# Tuning a nanobody against a bacterial flavodoxin-like domain-containing protein

Target sequence: MSNQSIKIIYASTSGNVEVVCDTVAEFLKEKGIESELFRSEQTSIDLIRENSLFLFATSTWENGTLNPFYMKLYKEMNELDLTGKRAGFIGLGDIRYEPVLFCAGLDVLKKRFTEKGGEEIHVNLKLNGDPYEFLDTVVKIWVDNFIKVLNKENDSKK

Starting nanobody, numbered sequentially along the chain: EVQLVESGGGLVQAGGSLRLSCAASGFTFKNNVFTWYRQAPGKEREWVAAILDDENITYADSVKGRFTISRDNSKNTVYLQMNSLKPEDTAVYYCNVAILYRFTVLGTYWGQGTQVTVSS

Predicted complex (target, then binder):
Amino acid sequence: MSNQSIKIIYASTSGNVEVVCDTVAEFLKEKGIESELFRSEQTSIDLIRENSLFLFATSTWENGTLNPFYMKLYKEMNELDLTGKRAGFIGLGDIRYEPVLFCAGLDVLKKRFTEKGGEEIHVNLKLNGDPYEFLDTVVKIWVDNFIKVLNKENDSKK
Amino acid sequence: EVQLVESGGGLVQAGGSLRLSCAASGFTFKNNVFTWYRQAPGKEREWVAAILDDENITYADSVKGRFTISRDNSKNTVYLQMNSLKPEDTAVYYCNVAILYRFTVLGTYWGQGTQVTVSS
């Protein structure tokens, strides 16, 4: 049927999450998969309501909290039924500062998504520290695996 | 203690081949991303090839088709087979591991490097 575009919604304070998401979009394009990037704080909840396949990406904030740039969408998700929607999750954190809270802000977002009926479709990508070292290695391999998992789920739903 | 020990470097004529080895110890070998990097004099370090497993391998454009990364789980060793070598491949080659748990990057470790010199 038609190719489904992946909606990449991200919260980036220092630019690191944005760099990762730009790289992910590039790797998806290399595999013939269309995607669009959206800053979480500039994104209408209608984007989520009207689409079915997402990548959510965020850094963790103080004490393991959700990045404030995601707060509007996070709250609005509480009013939706997300059944039939699928997503992958990408987090950036620094295990040195709060190891038990590493990428906990991502987990807050993921918990809301799944509690409202959404499906997590791949193991999360969680990066520790500066992401530039991992873009062409760990991130690329993760994207290739995400695509494989997505293709298997699409096949089994037929 | 995590240790990575590179070997197999040396002097080779252009068009020749070398096989580098990276022997790993002090951690569970499987399910981590190993990367070969190289650094030529006066240049920044650059990635060359990375492997998670036989189905998850990526190469830099400059070496694609000439270099092959592989792993032997029974020997806890990662290899870089370098064919059709060019003077531009002259560098110190470093093994790197990104320690993962379910695609969570927990840390990275580096070997000491092995010199590869390709003469014309």
């Amino acid at each position: 049927m038609s190719n489904q575009s992946i909606k990449i919604i991200y919260a980036s304070t220092s630019g690191n999450v944005e760099v990762v998401c730009d790289t992910v979009a590039e790797f998806l394009k290399e595999k013939g998969i269309e995607s669009e990037l959206f800053r979480s704080e500039q994104t209408s909840i209608d984007l989520i309501r009207e689409n079915s396949l997402f990548l959510f990406a965020t850094s963790t904030w103080e004490n393991g909290t959700l990045n404030p740039f995601y707060m509007k969408l996070y709250k609005e998700m509480n009013e939706l039924d997300l059944t039939g929607k699928r997503a992958g999750f990408i987090g950036l954190g620094d295990i040195r500062y709060e190891p038990v809270l590493f990428c906990a802000g991502l987990d807050v977002l993921k918990k809301r998504f799944t509690e409202k009926g959404g499906e997590e479709i791949h193991v999360n990508l969680k990066l520790n520290g500066d992401p530039y070292e991992f873009l062409d290695t760990v991130v690329k391999i993760w994207v290739d695996n995400f695509i494989k998992v997505l293709n298997k789920e699409n096949d089994s739903k037929k | 203690e995590v240790q990575l020990v590179e070997s197999g470097g040396g002097l080779v004529q252009a068009g020749g081949s070398l096989r580098l080895s990276c022997a790993a110890s002090g951690f569970t070998f499987k399910n981590n991303v190993f990367t070969w990097y190289r650094q030529a004099p006066g240049k920044e370090r650059e990635w060359v090839a990375a492997i998670l497993d036989d189905e998850n391998i990526t190469y830099a454009d400059s070496v694609k088709g000439r270099f092959t990364i592989s792993r032997d789980n029974s020997k806890n060793t990662v290899y870089l087979q370098m064919n059709s070598l060019k003077p531009e491949d002259t560098a110190v080659y470093y093994c790197n591991v990104a320690i993962l748990y379910r695609f969570t990057v927990l840390g990275t470790y580096w070997g000491q490097g092995t010199q590869v010199t390709v003469s014309s």

Every structure and binding outcome here is computed, and none comes from a measurement.

## Trial 1: F103Y

F103, in the binder's CDR3, nestles among target V123, L125, I141 and W142, and its backbone hydrogen-bonds to that of K126. How does F103Y compare in predicted affinity with the starting design, our reference?

It falls far short, and no reliable binding pose emerges. Tyrosine's hydroxyl may be costly to bury among such nonpolar neighbours.

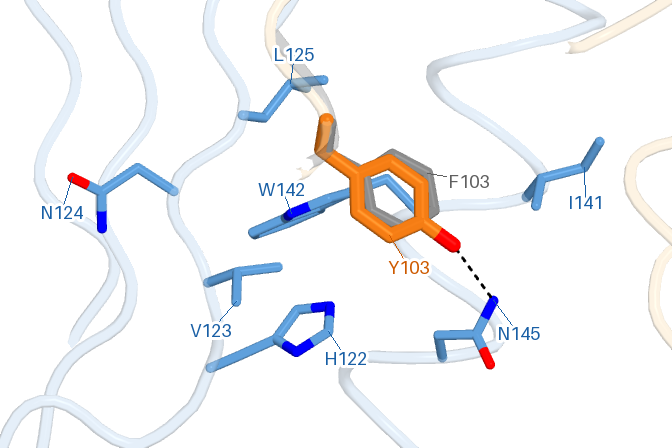
F103Y, with the old side chain gray, the new one orange, and target residues including V123, L125, I141 and W142 blue. Dashes in these pictures mark polar contacts in a single prediction; the description keeps to bonds found in a majority of the models.

## Trial 2: N56S

The binder's N56, in CDR2, rests against target I141 and hydrogen-bonds to N145. What does N56S do to predicted affinity?

It reduces it sharply. The binder's placement becomes uncertain, leaving no dependable contacts to explain why.

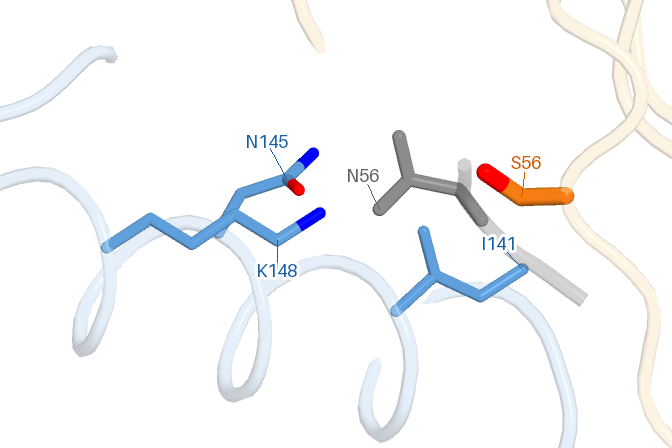
N56S beside target I141, N145 and K148.

## Trial 3: T58I

T58, in the binder's CDR2, leans on target K140. How does T58I affect the computed favourability of binding?

It goes down. Isoleucine also reaches target I141, but neighbouring contacts shift, and binder framework residue Y37 loses its hydrogen bond to the target's E133 backbone. The extra bulk may nudge the binder out of position.

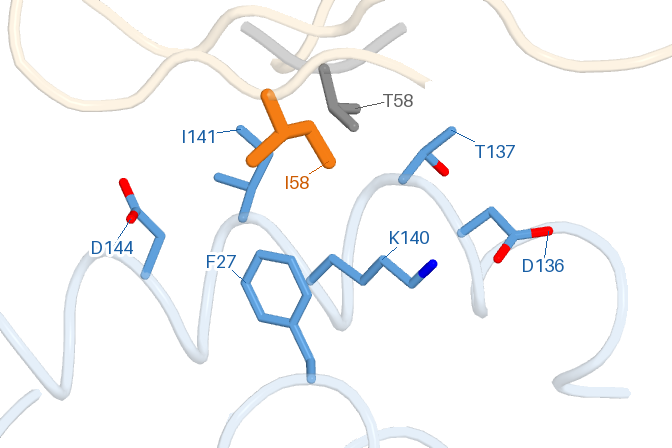
T58I near target T137, K140 and I141.

## Trial 4: N31G and V33L

In the binder's CDR1, N31 makes no lasting contact, while V33 touches target V138 and I141. Do N31G and V33L together weaken the modelled interaction?

Yes, they weaken it. G31 stays clear, L33 trades target I141 for T137, and binder F103 loses target L125. Leucine may crowd the helix, though this trial cannot separate the two mutations.

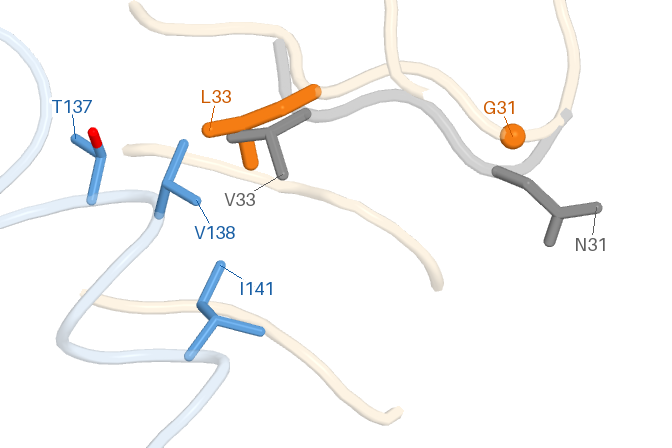
V33L and N31G, with target T137, V138 and I141.

## Trial 5: T104E

The binder's T104, in CDR3, lies against target F102 and K126. How does the predicted affinity of T104E compare with the reference?

It falls well below it. Glutamate keeps both neighbours but forms no salt bridge with the lysine. Binder E55 loses its bond to target K148, and binder V105 parts from target V138. An uncompensated charge, or the loss of strand-favouring threonine, could be responsible.

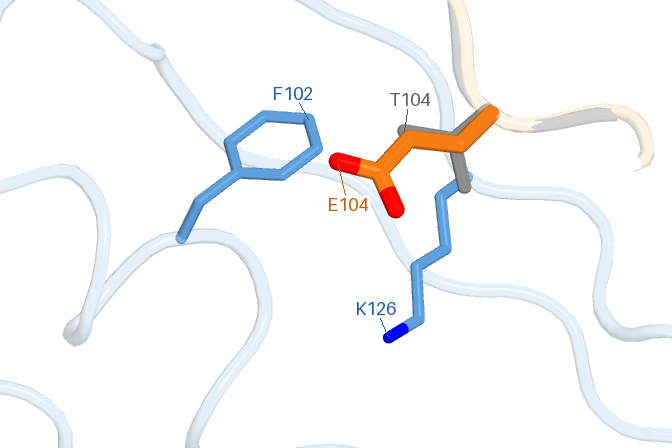
T104E beside target F102 and K126.

## Trial 6: A98V

A98, in the binder's CDR3, only grazes target F134 and V138. What does A98V do to expected affinity?

It raises it, and this variant becomes the reference. Valine sits firmly against both residues, while binder V105 exchanges target V138 for N128. The added methyl groups probably fill a hydrophobic gap.

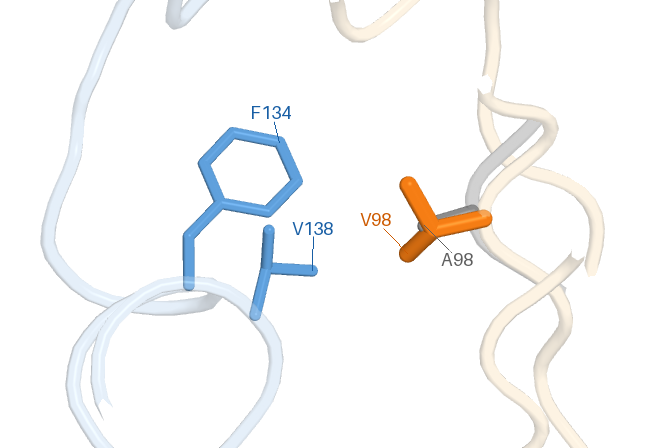
A98V beside target F134 and V138.

## Trial 7: N31G

The binder's N31 still has no stable partner on the target. How does N31G alone affect the computed favourability of binding?

It goes up, and G31 is carried forward. Contacts do not explain this, since glycine makes none; it may let CDR1 adopt an easier backbone shape. V33L now looks the likelier cause of the loss in trial 4.

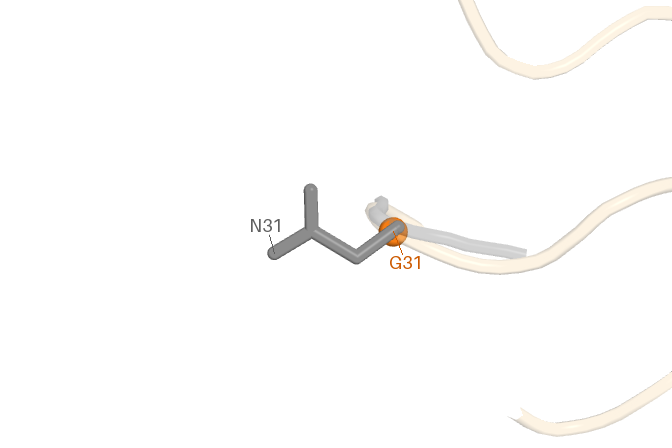
N31G, with no target residue close enough to draw.

## Trial 8: T58I

With G31 and V98 in place, binder T58 still touches target K140. Does T58I weaken the predicted interaction here?

Yes, it weakens it again. Isoleucine adds target I141, and binder Y37 again loses its bond to target E133, suggesting the same unhelpful shift.

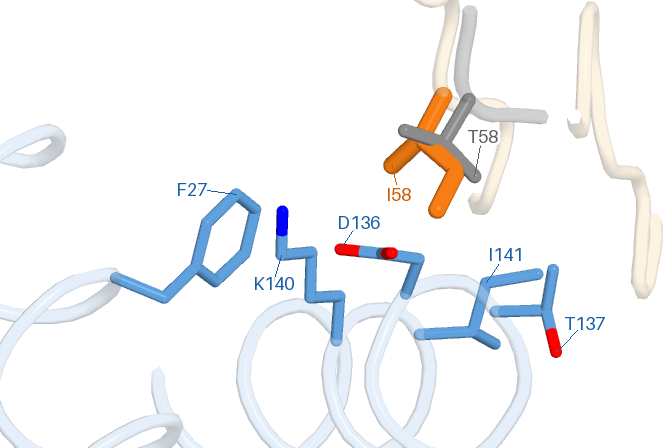
T58I with target D136, T137, K140 and I141.

## Trial 9: N56H

Binder N56 contacts target I141 and hydrogen-bonds to N145. How does N56H compare with the reference in predicted affinity?

It falls far short. Histidine keeps both interactions and also presses against N145, so the contacts offer no clear explanation.

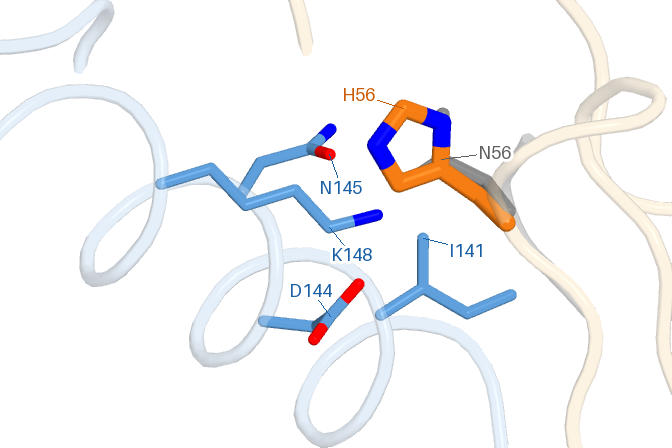
N56H near target I141, D144, N145 and K148.

## Trial 10: R102K and F103W

Binder R102 brushes target V123 and N124, while binder F103 occupies the nonpolar patch around target L125 and W142. What do R102K and F103W together do to predicted affinity?

They leave it about the same, so the reference stands. Lysine stays peripheral, and tryptophan keeps phenylalanine's contacts while adding target V138. A larger ring apparently fits, which suggests that tyrosine's problem is its hydroxyl.

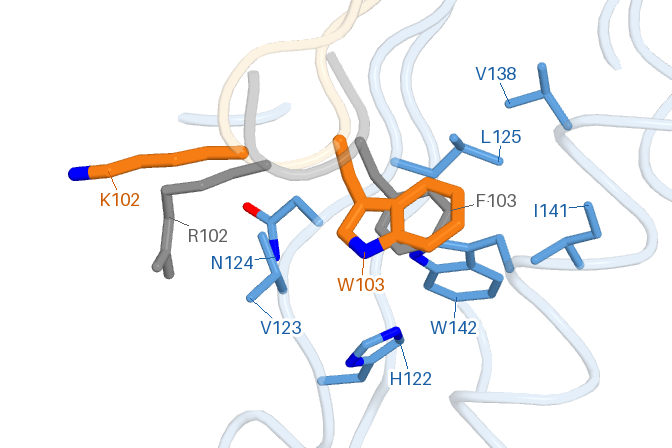
F103W and R102K, with target V123, N124, L125, V138, I141 and W142.

## Trial 11: L100M and G107A

In the binder's CDR3, L100 skims target V138 and G107 has no steady partner. How do L100M and G107A affect the computed favourability of binding?

It goes up, and both join the reference. Neither residue gains contacts, but binder L106 regains a backbone hydrogen bond to target N128 seen in the starting design. The pair may settle the loop's shape, though neither can be credited alone.

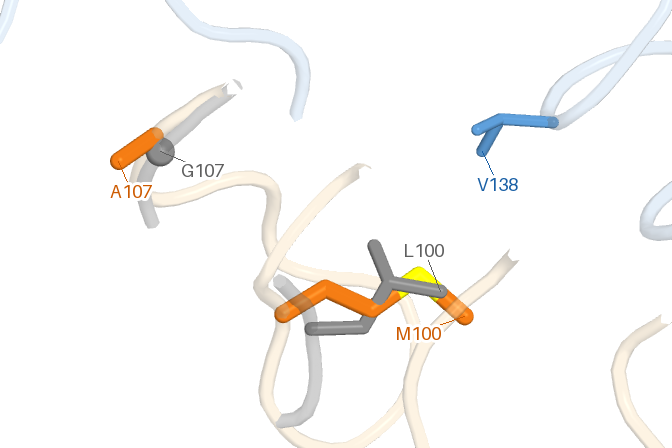
L100M and G107A, with target V138.

## Trial 12: M100R

The binder's M100 only lightly touches target V138. Does M100R weaken the modelled interaction?

Yes, severely, and the binder no longer has a trustworthy pose. Arginine may bring charge too near a hydrophobic surface or disturb CDR3, so a light contact need not mean a tolerant position.

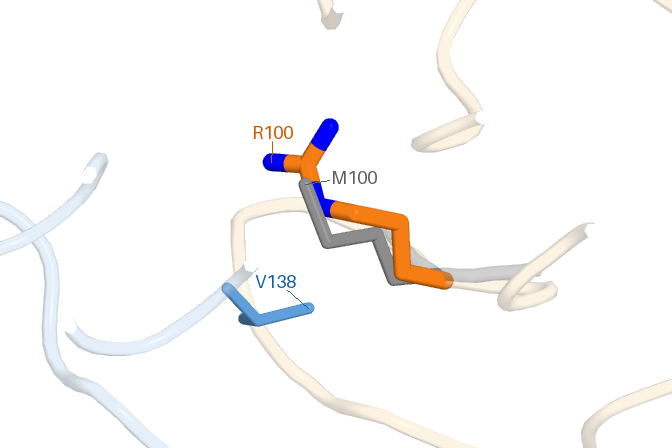
M100R near target V138.

## Trial 13: T58I

Binder T58 rests on target K140 in a reference that now includes M100 and A107. How does T58I compare in predicted affinity?

It matches the reference closely and is not kept. Binder Y37 still loses its hydrogen bond, but isoleucine now meets target T137 as well as K140 and I141, perhaps offsetting the cost.

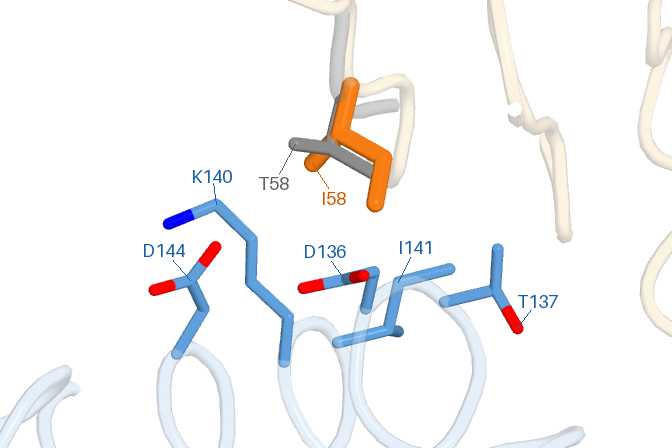
T58I among target T137, K140, I141 and D144.

## Trial 14: D54A

D54, in the binder's CDR2, has no persistent contact with the target. What does D54A do to expected affinity?

It leaves it essentially alone, and D54 stays. Alanine makes no contact either, so the charge here probably matters little.

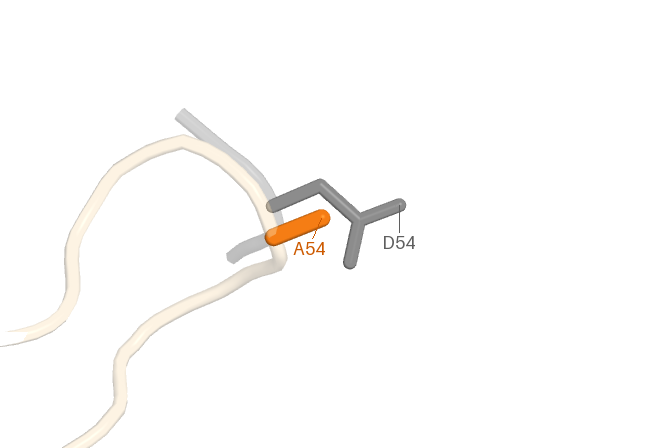
D54A, with no target residue near enough to show.

## Trial 15: L52M

The binder's L52, in CDR2, sits against target I141. How does L52M affect the computed favourability of binding?

It is practically unaffected, and leucine remains. Methionine keeps I141 and seems an adequate nonpolar substitute, although binder F103 loses a contact with target V138 and binder L106 its bond to target N128.

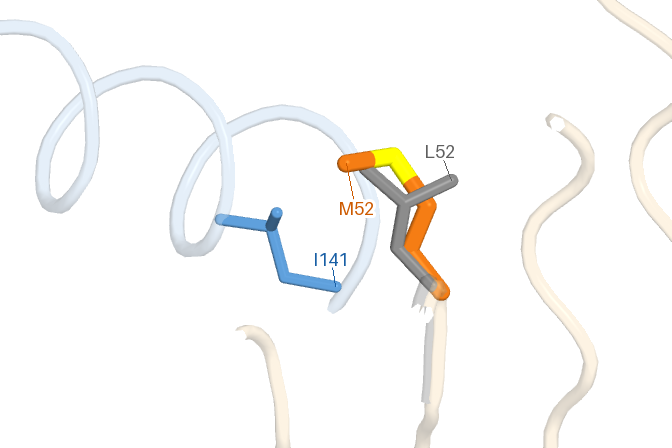
L52M beside target I141.

## Trial 16: N56G

Binder N56 still touches target I141 and bonds to N145. Does N56G weaken the predicted interaction?

No, it is essentially unaffected, and the reference stands. Glycine loses the bond and scarcely reaches I141, but binder E55 gains a salt bridge to target K148 and binder T58 meets I141. Glycine's flexibility may permit compensation that serine and histidine, tried on earlier references, do not.

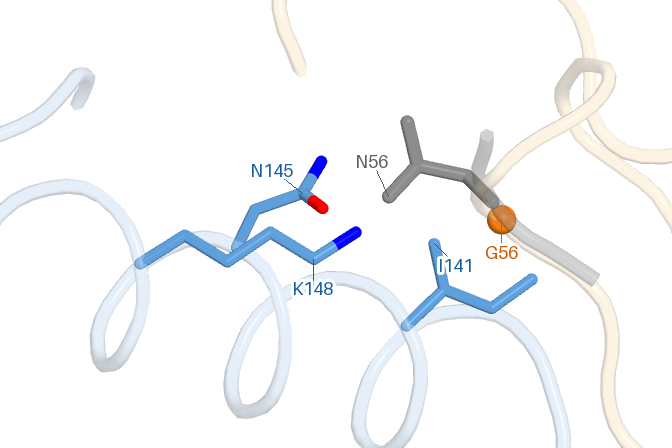
N56G with target I141, N145 and K148.

## Trial 17: L106I

L106, in the binder's CDR3, hydrogen-bonds through its backbone to target N128. How does L106I compare in predicted affinity?

It comes out about level with the reference and is not adopted. Isoleucine merely brushes target I95 and N128, suggesting that the lost bond contributes little by itself.

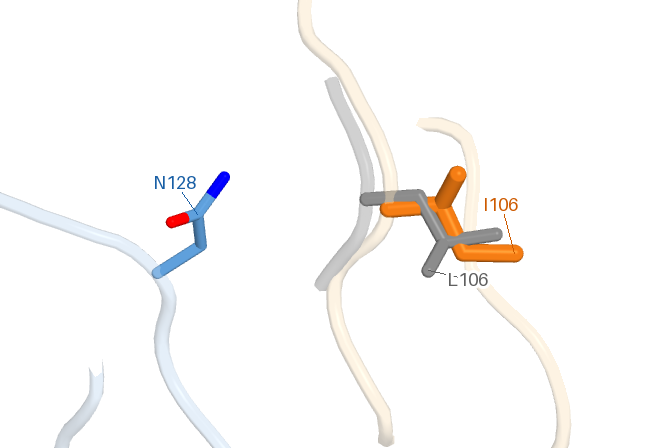
L106I beside target N128.

## Trial 18: E55H

The backbone of binder E55, in CDR2, hydrogen-bonds to target K148. What does E55H do to expected affinity?

It leaves it much the same, and E55 stays. Histidine preserves the bond, presumably because a backbone interaction depends little on the side chain.

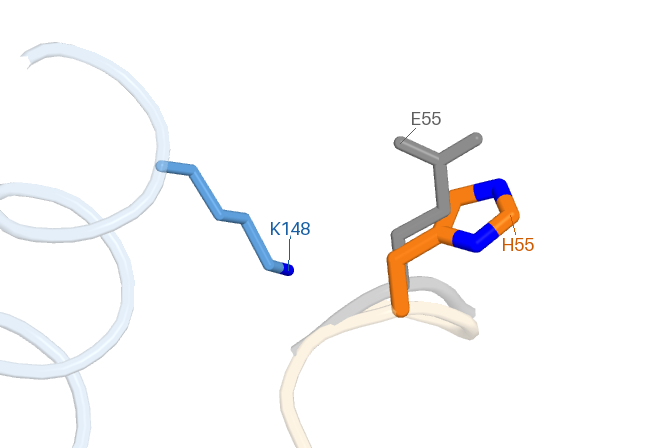
E55H beside target K148.

## What this target wants from a binder

The best design carries N31G, A98V, L100M and G107A, and is predicted to bind far better than the start, with a confidently modelled interface.

Its sequence: EVQLVESGGGLVQAGGSLRLSCAASGFTFKGNVFTWYRQAPGKEREWVAAILDDENITYADSVKGRFTISRDNSKNTVYLQMNSLKPEDTAVYYCNVVIMYRFTVLATYWGQGTQVTVSS

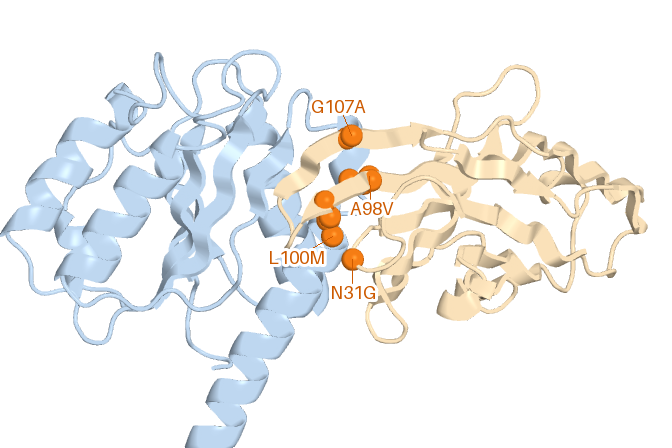
The final complex, with the target pale blue, the binder pale orange and the side chains that differ from the start as orange spheres.

The predictions favor a CDR3 that pairs with the target's strand at K126 through the backbones of binder F103 and V105. Position 103 suits a large hydrophobic ring, phenylalanine or apparently tryptophan, between the target's strand and helix. Threonine suits 104, and valine at 98 covers target F134 and V138. Glycine at binder position 31 and the M100 and A107 pair also help, perhaps through loop shape.

Along the target's helix, the models favor modest nonpolar side chains, binder V33 and L52, against target I141. Binder N56 bonds to target N145, and binder T58 rests on target K140. Binder T35, Y37, W47 and A50 complete the interface around target E133, D136 and T137.

The predictions argue against tyrosine at binder position 103, glutamate at 104, arginine at 100, serine or histidine at 56, and probably leucine at 33. Isoleucine at 58 is neutral at best, a reminder that added contacts do not always improve predicted binding.